# Side-chain substitutions in a minibinder for an ABC transporter ATPase

The target is an ABC transporter ATPase, or possibly one domain of it: MIDYKELIPADFAPDSRVWVYQSSRLFMMSEALHVEDLLNNFAANWQSHGAPVKGYGNLFYGQFIILMADERATGVSGCSTDSSVRLIKQIEQLFKVNMFDRQMLSFLVKDKVQMLPLSQLQYAVNNNFISPDTLYFNNLVQTKEELENKWLIPVKDSWLAKRVTMSL

The starting minibinder, and first parent sequence, is: MKEAIRKFYNQFSFYAKNEEGKEEFIKNFLKRFSGKEAIEVIKEYLKEKNEDLYKKLIEELKKQ

Predicted structure:
Amino acid sequence: MIDYKELIPADFAPDSRVWVYQSSRLFMMSEALHVEDLLNNFAANWQSHGAPVKGYGNLFYGQFIILMADERATGVSGCSTDSSVRLIKQIEQLFKVNMFDRQMLSFLVKDKVQMLPLSQLQYAVNNNFISPDTLYFNNLVQTKEELENKWLIPVKDSWLAKRVTMSL
Amino acid sequence: MKEAIRKFYNQFSFYAKNEEGKEEFIKNFLKRFSGKEAIEVIKEYLKEKNEDLYKKLIEELKKQ
């Protein structure tokens, strides 16, 4: 009964930039509270060339860090992007997680985040662990609007549908 | 207040899948939100959204 859209700030523009980072494991709730504090502090102090960035950061499903920047007043620079990556690397070190494994896919199955590598996707489909209706976390979303509408979507509506043979 | 409680639920209720997780959720909710108004807001929300967690909340409140 979780609605992740309730966590997305309403006062950010639809074309606000989004970065999604997926943890190699579920954070414990105590860790998630610590991550929440780190993200809030980062967003409050996020700067581009000395100017404040209208930023947001939060942890979703206990496993996805999502950063957002509304660029209407201040655009994000390479330096401001570098500072956000440094935060993610600090989180990796604090909690002993990998946040940069681009070959791991995540699915919402029975209210749990289930991960498998891309190399195992066809096997999972063939054995009915994944179906066309299974919800997939499309971490390739780049804007607030895409996060709201295209992040957690059925496999059949995602780019994965073009990568596997579906057995209906 | 309602918005903050709704956000807390959608942020952390993912952990409330067994008895220990429910207890941890409730403990941390009560640490962040104090007062009778917050309790009534979360009661109403859980009764609609998550009956199991609602029952656990009621049980925990009776211990006080």

All structures here are computed, and so is every verdict on whether binding strengthens, weakens or holds; nothing was measured.

1. Binder Y9, in the first helix, has no consistent contact with the target. What does Y9->R do? It is expected to hurt greatly, and the candidate cannot be placed on the target with confidence. Contacts do not explain this, though the tyrosine may support the binder's own fold.

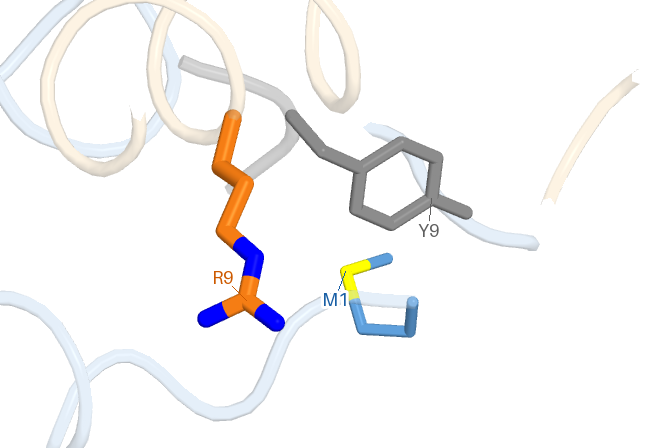
Y9->R near target M1, with the old side chain gray, the new one orange and target residues blue. The close-ups each come from a single predicted structure, whose polar contacts are dashed; a bond that most other predictions lack is treated as absent in the text.

2. Binder F14, also in the first helix, rests against target L26, Y61, D111 and K112. How does F14->E fare? This candidate is a far poorer predicted binder. Of those partners, glutamate keeps only Y61. Binder K17 gains a salt bridge to target D111, but binder N10 and Y15 lose contacts. A charged carboxylate probably cannot replace a broad ring against these side chains.

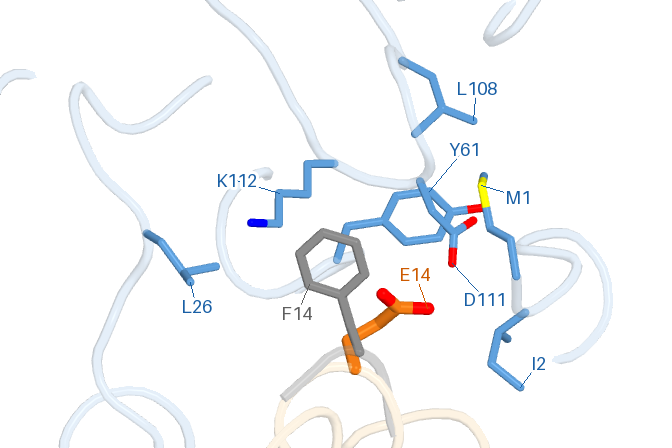
F14->E with target L26, Y61, D111, K112 and nearby residues.

3. In the same helix, binder Q11 hydrogen-bonds to target N58 and the backbone of target L59. What follows from Q11->L? The substitution is expected to hurt badly. Leucine lies against target L7 and E36 but has no side-chain group able to hydrogen-bond, and binder N10 and F14 also lose contacts. The site seems to need a polar partner.

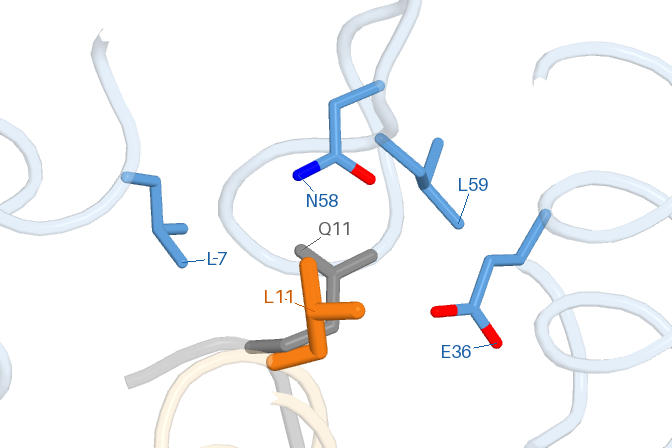
Q11->L with target L7, E36, N58 and L59.

4. What if F14->P replaces the binder ring that meets target L26, Y61, D111 and K112? The result is a much poorer predicted binder than the parent sequence, with no reliable bound arrangement. Proline removes the aromatic surface and lacks the backbone NH used in helical hydrogen bonding, so it may disturb both the contact and the helix.

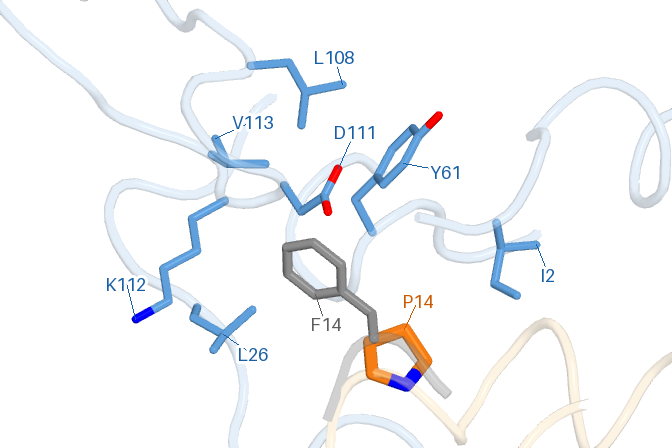
F14->P with target L26, Y61, D111, K112 and their neighbors.

5. From the second helix, binder R32 forms a salt bridge with target E36. What is the effect of R32->I? It is expected to hurt severely. Isoleucine only grazes target L33, and the salt bridge is gone. Arginine's reach and positive charge are probably what suit it to this acidic spot.

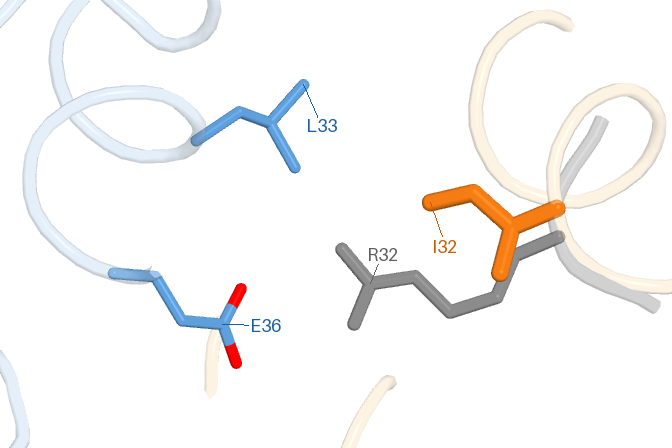
R32->I with target L33 and E36.

6. Binder N10, in the first helix, sits against target D3, E6 and L7 and hydrogen-bonds to the D3 backbone. Does N10->Q, which lengthens the side chain by a methylene, matter? Yes, it gives a poorer predicted binder. Glutamine hydrogen-bonds to target E6 and still meets L7, but leaves D3, while binder F14 loses target D111. The shorter amide may fit better beside this loop and helix.

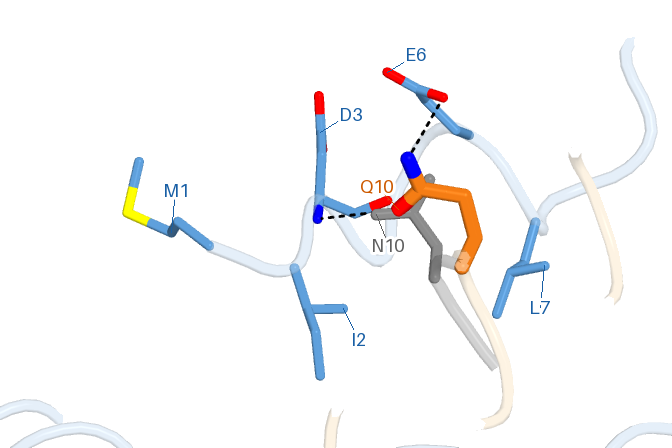
N10->Q with target M1, I2, D3, E6 and L7.

7. Binder F25, in the second helix, only brushes target M29. How does F25->M compare with the parent sequence? It is expected to hurt. Methionine makes the same glancing contact, so the interface offers no clear explanation. The ring may help hold the binder's helices together.

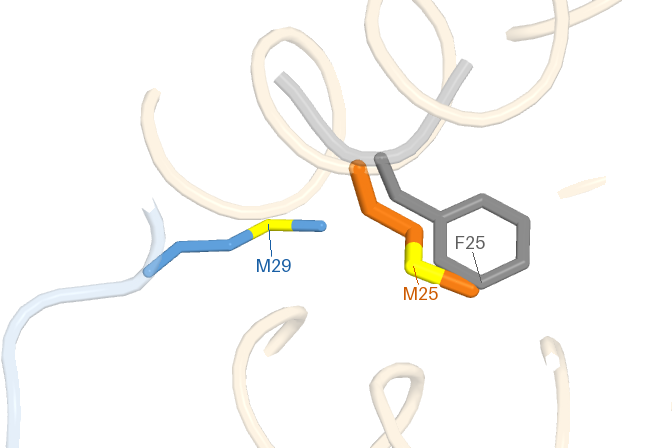
F25->M beside target M29.

8. Binder R6, in the first helix, lies along target E6 and forms a salt bridge with it. What comes of R6->L? The candidate is a poorer predicted binder. Leucine makes no lasting target contact, binder N10 loses its hydrogen bond to target D3, and binder F14 loses target D111. Removing the charge pair is the likely cause.

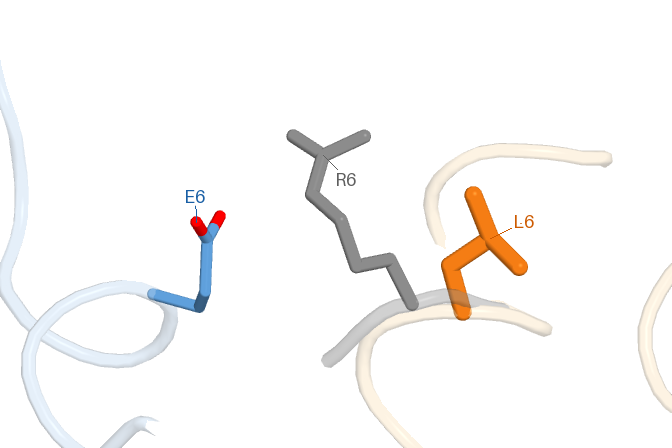
R6->L beside target E6.

9. Binder F8, in the first helix, makes only faint contact with target M29. What happens with F8->I? A far poorer predicted binder results. Isoleucine meets target L33, and binder F14 and F25 gain contact with target M1 and M29, respectively. However, binder N10 loses target E6 and its D3 hydrogen bond, and F14 loses target D111. These scattered changes suggest that the ring helps set how the binder sits.

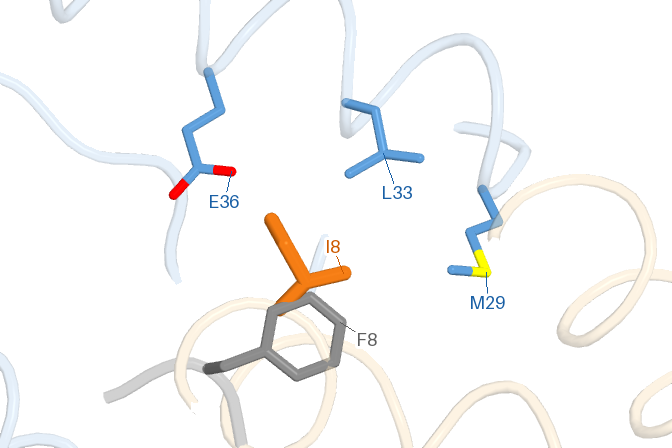
F8->I with target M29, L33 and E36.

10. How does R6->W, a bulky aromatic in place of the binder's salt-bridge partner for target E6, turn out? It is expected to hurt. Tryptophan still rests on E6 but cannot pair with its charge, and binder N10 and F14 lose contacts. Taken with the leucine result, this suggests that hydrophobic surface is no substitute for positive charge here.

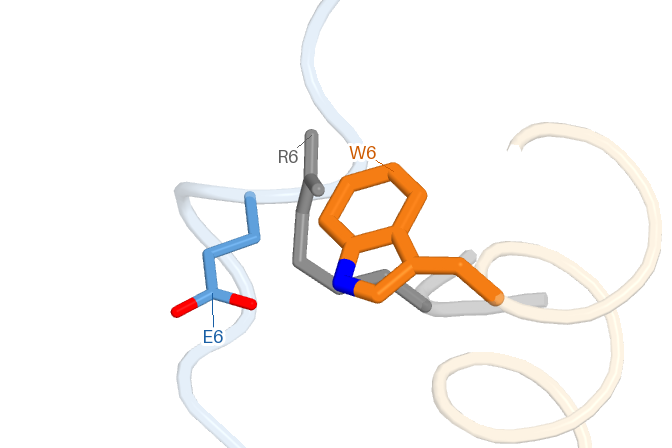
R6->W beside target E6.

11. Binder E24, in the second helix, leans on target M29. What does E24->H change? Predicted binding stays about the same. Histidine touches M29 only lightly, which suggests that neither the negative charge nor close packing at this position contributes much.

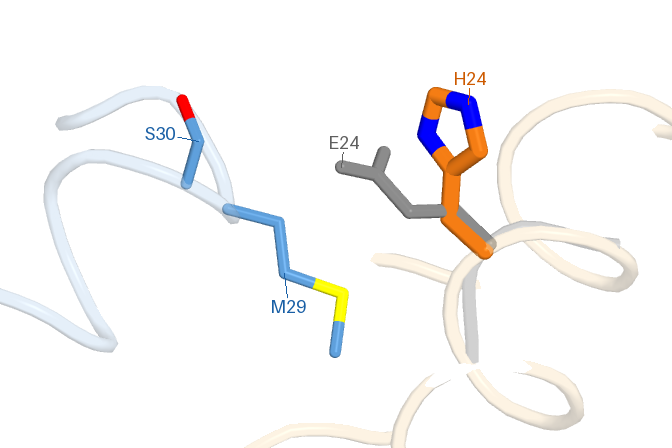
E24->H with target M29 and S30.

12. Binder F12, in the first helix, spans M29, A32, L33 and E36 on a target helix. What is the result of F12->L? It is expected to hurt a great deal. Leucine retains only L33. Binder K7 gains a hydrogen bond to target N40, and binder R32 a salt bridge to target D37, but binder Q11 loses its bond to target N58 and binder N10 loses contacts. Though hydrophobic, leucine appears too small to cover this patch.

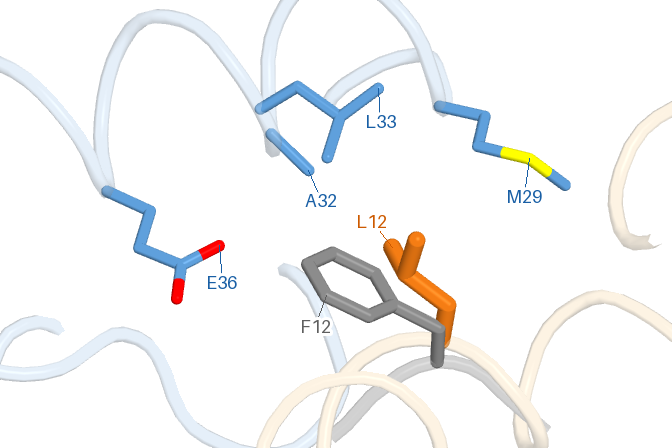
F12->L with target M29, A32, L33 and E36.

13. Binder K7, in the first helix, rests against target L7. Where does K7->F leave the design? It becomes a much poorer predicted binder. Phenylalanine still meets L7, but binder N10 loses its contact with target E6 and its bond to the D3 backbone. The contacts explain little; a flexible, charged chain may simply suit this spot near acidic target residues better than a rigid ring.

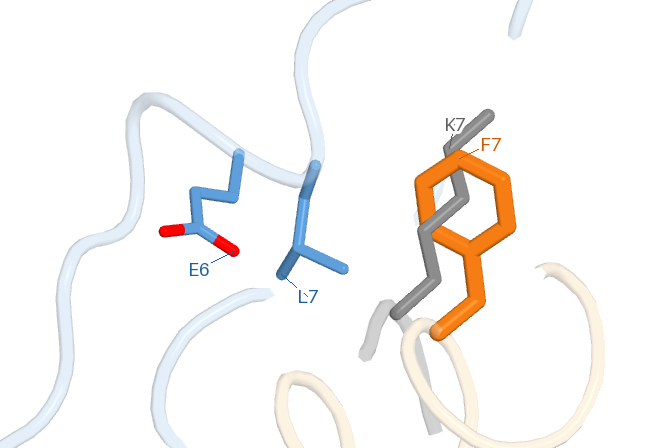
K7->F with target E6 and L7.

14. Binder N28, in the second helix, touches target M29 and L33. What does N28->Y do? The substitution is expected to help, and this candidate becomes the parent sequence. Tyrosine has the same partners, but its ring probably covers these hydrophobic side chains more fully than a small polar amide does.

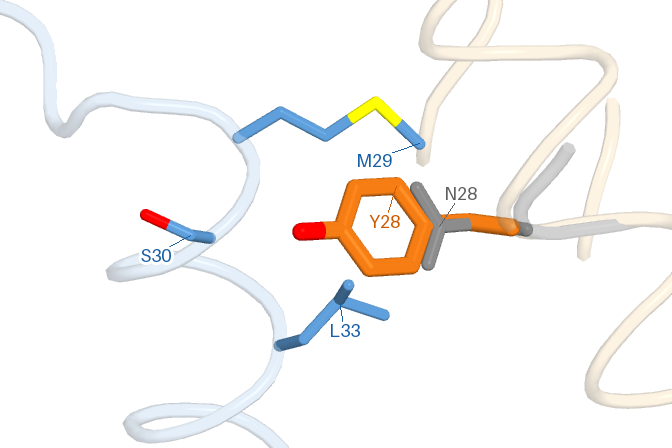
N28->Y with target M29, S30 and L33.

15. With Y28 in place, binder F14 still lies against target L26, Y61, D111 and K112. What does adding a hydroxyl through F14->Y do? It is expected to make little difference, so the parent sequence keeps F14. Tyrosine retains L26, Y61 and K112, gives up D111 and hydrogen-bonds to the backbone of target V113. Set beside the glutamate and proline results, this points to the aromatic ring as the important feature.

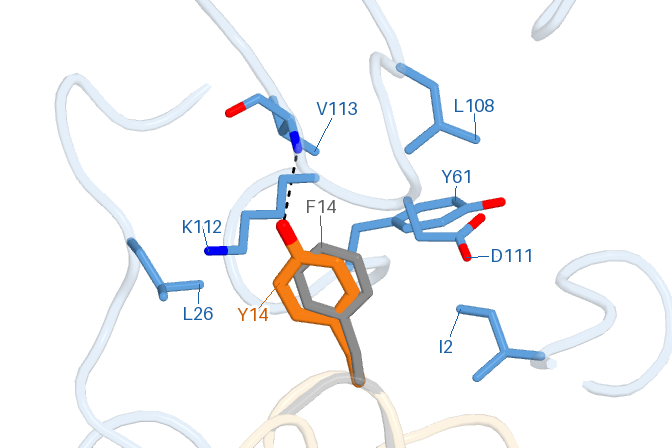
F14->Y with target L26, Y61, D111, K112, V113 and nearby residues.

16. In the parent sequence, binder Q11 touches target L7 and hydrogen-bonds to target N58 and the L59 backbone. How does Q11->T fare? This candidate is a better predicted binder, and the substitution is kept. Threonine preserves only the bond to N58. Binder R6 gains a hydrogen bond to the target E6 backbone and binder K7 gains one to target N40, while binder N10 loses its bond to target D3. Unlike leucine, threonine can still pair with N58, and its shorter side chain may let the helix settle more favorably.

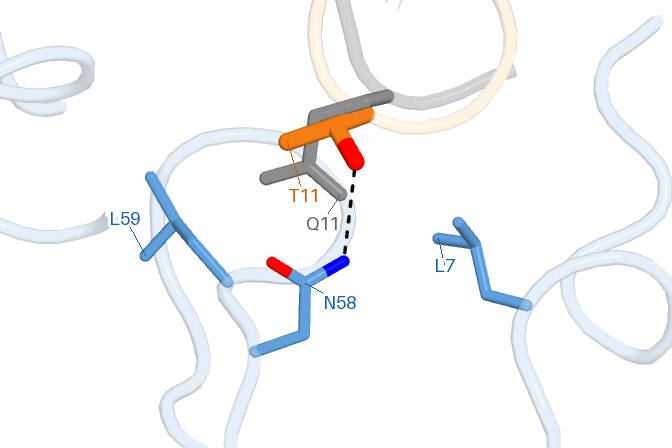
Q11->T with target L7, N58 and L59.

The best design overall carries N28->Y and Q11->T. It is a far better predicted binder than the starting design, and its interface is modelled with confidence. Its sequence is: MKEAIRKFYNTFSFYAKNEEGKEEFIKYFLKRFSGKEAIEVIKEYLKEKNEDLYKKLIEELKKQ

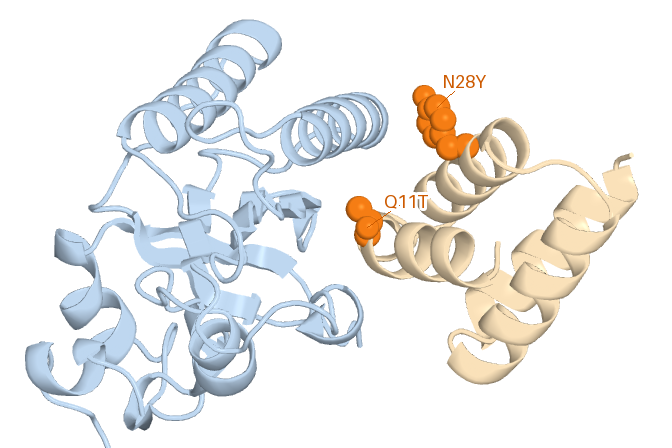
The final complex, with the target pale blue, the binder pale orange and side chains that differ from the start as orange spheres.

The predictions favor aromatic coverage of this target's hydrophobic surfaces: phenylalanine at binder position 12 and tyrosine at 28 over the target helix bearing M29 and L33, and phenylalanine or tyrosine at 14 against target L26, Y61 and K112. Binder Y15 also lies across target residues L26 to M29 and hydrogen-bonds to the backbone of target F27 and G62, although no candidate tests it.

Among polar contacts, the predictions favor arginine at binder positions 6 and 32, opposite target E6 and E36, and threonine at 11 to hydrogen-bond with target N58. They also prefer lysine to phenylalanine at binder position 7 and asparagine to glutamine at 10, while 24 accepts glutamate or histidine.

The changes to avoid, by these predictions, are trading the salt bridges or the N58 hydrogen bond for hydrophobic side chains, shrinking binder F12, and putting glutamate or proline at position 14. Binder F8, Y9 and F25 are also best retained: each has little or no target contact in the starting design, yet the substitution tried at each is expected to hurt.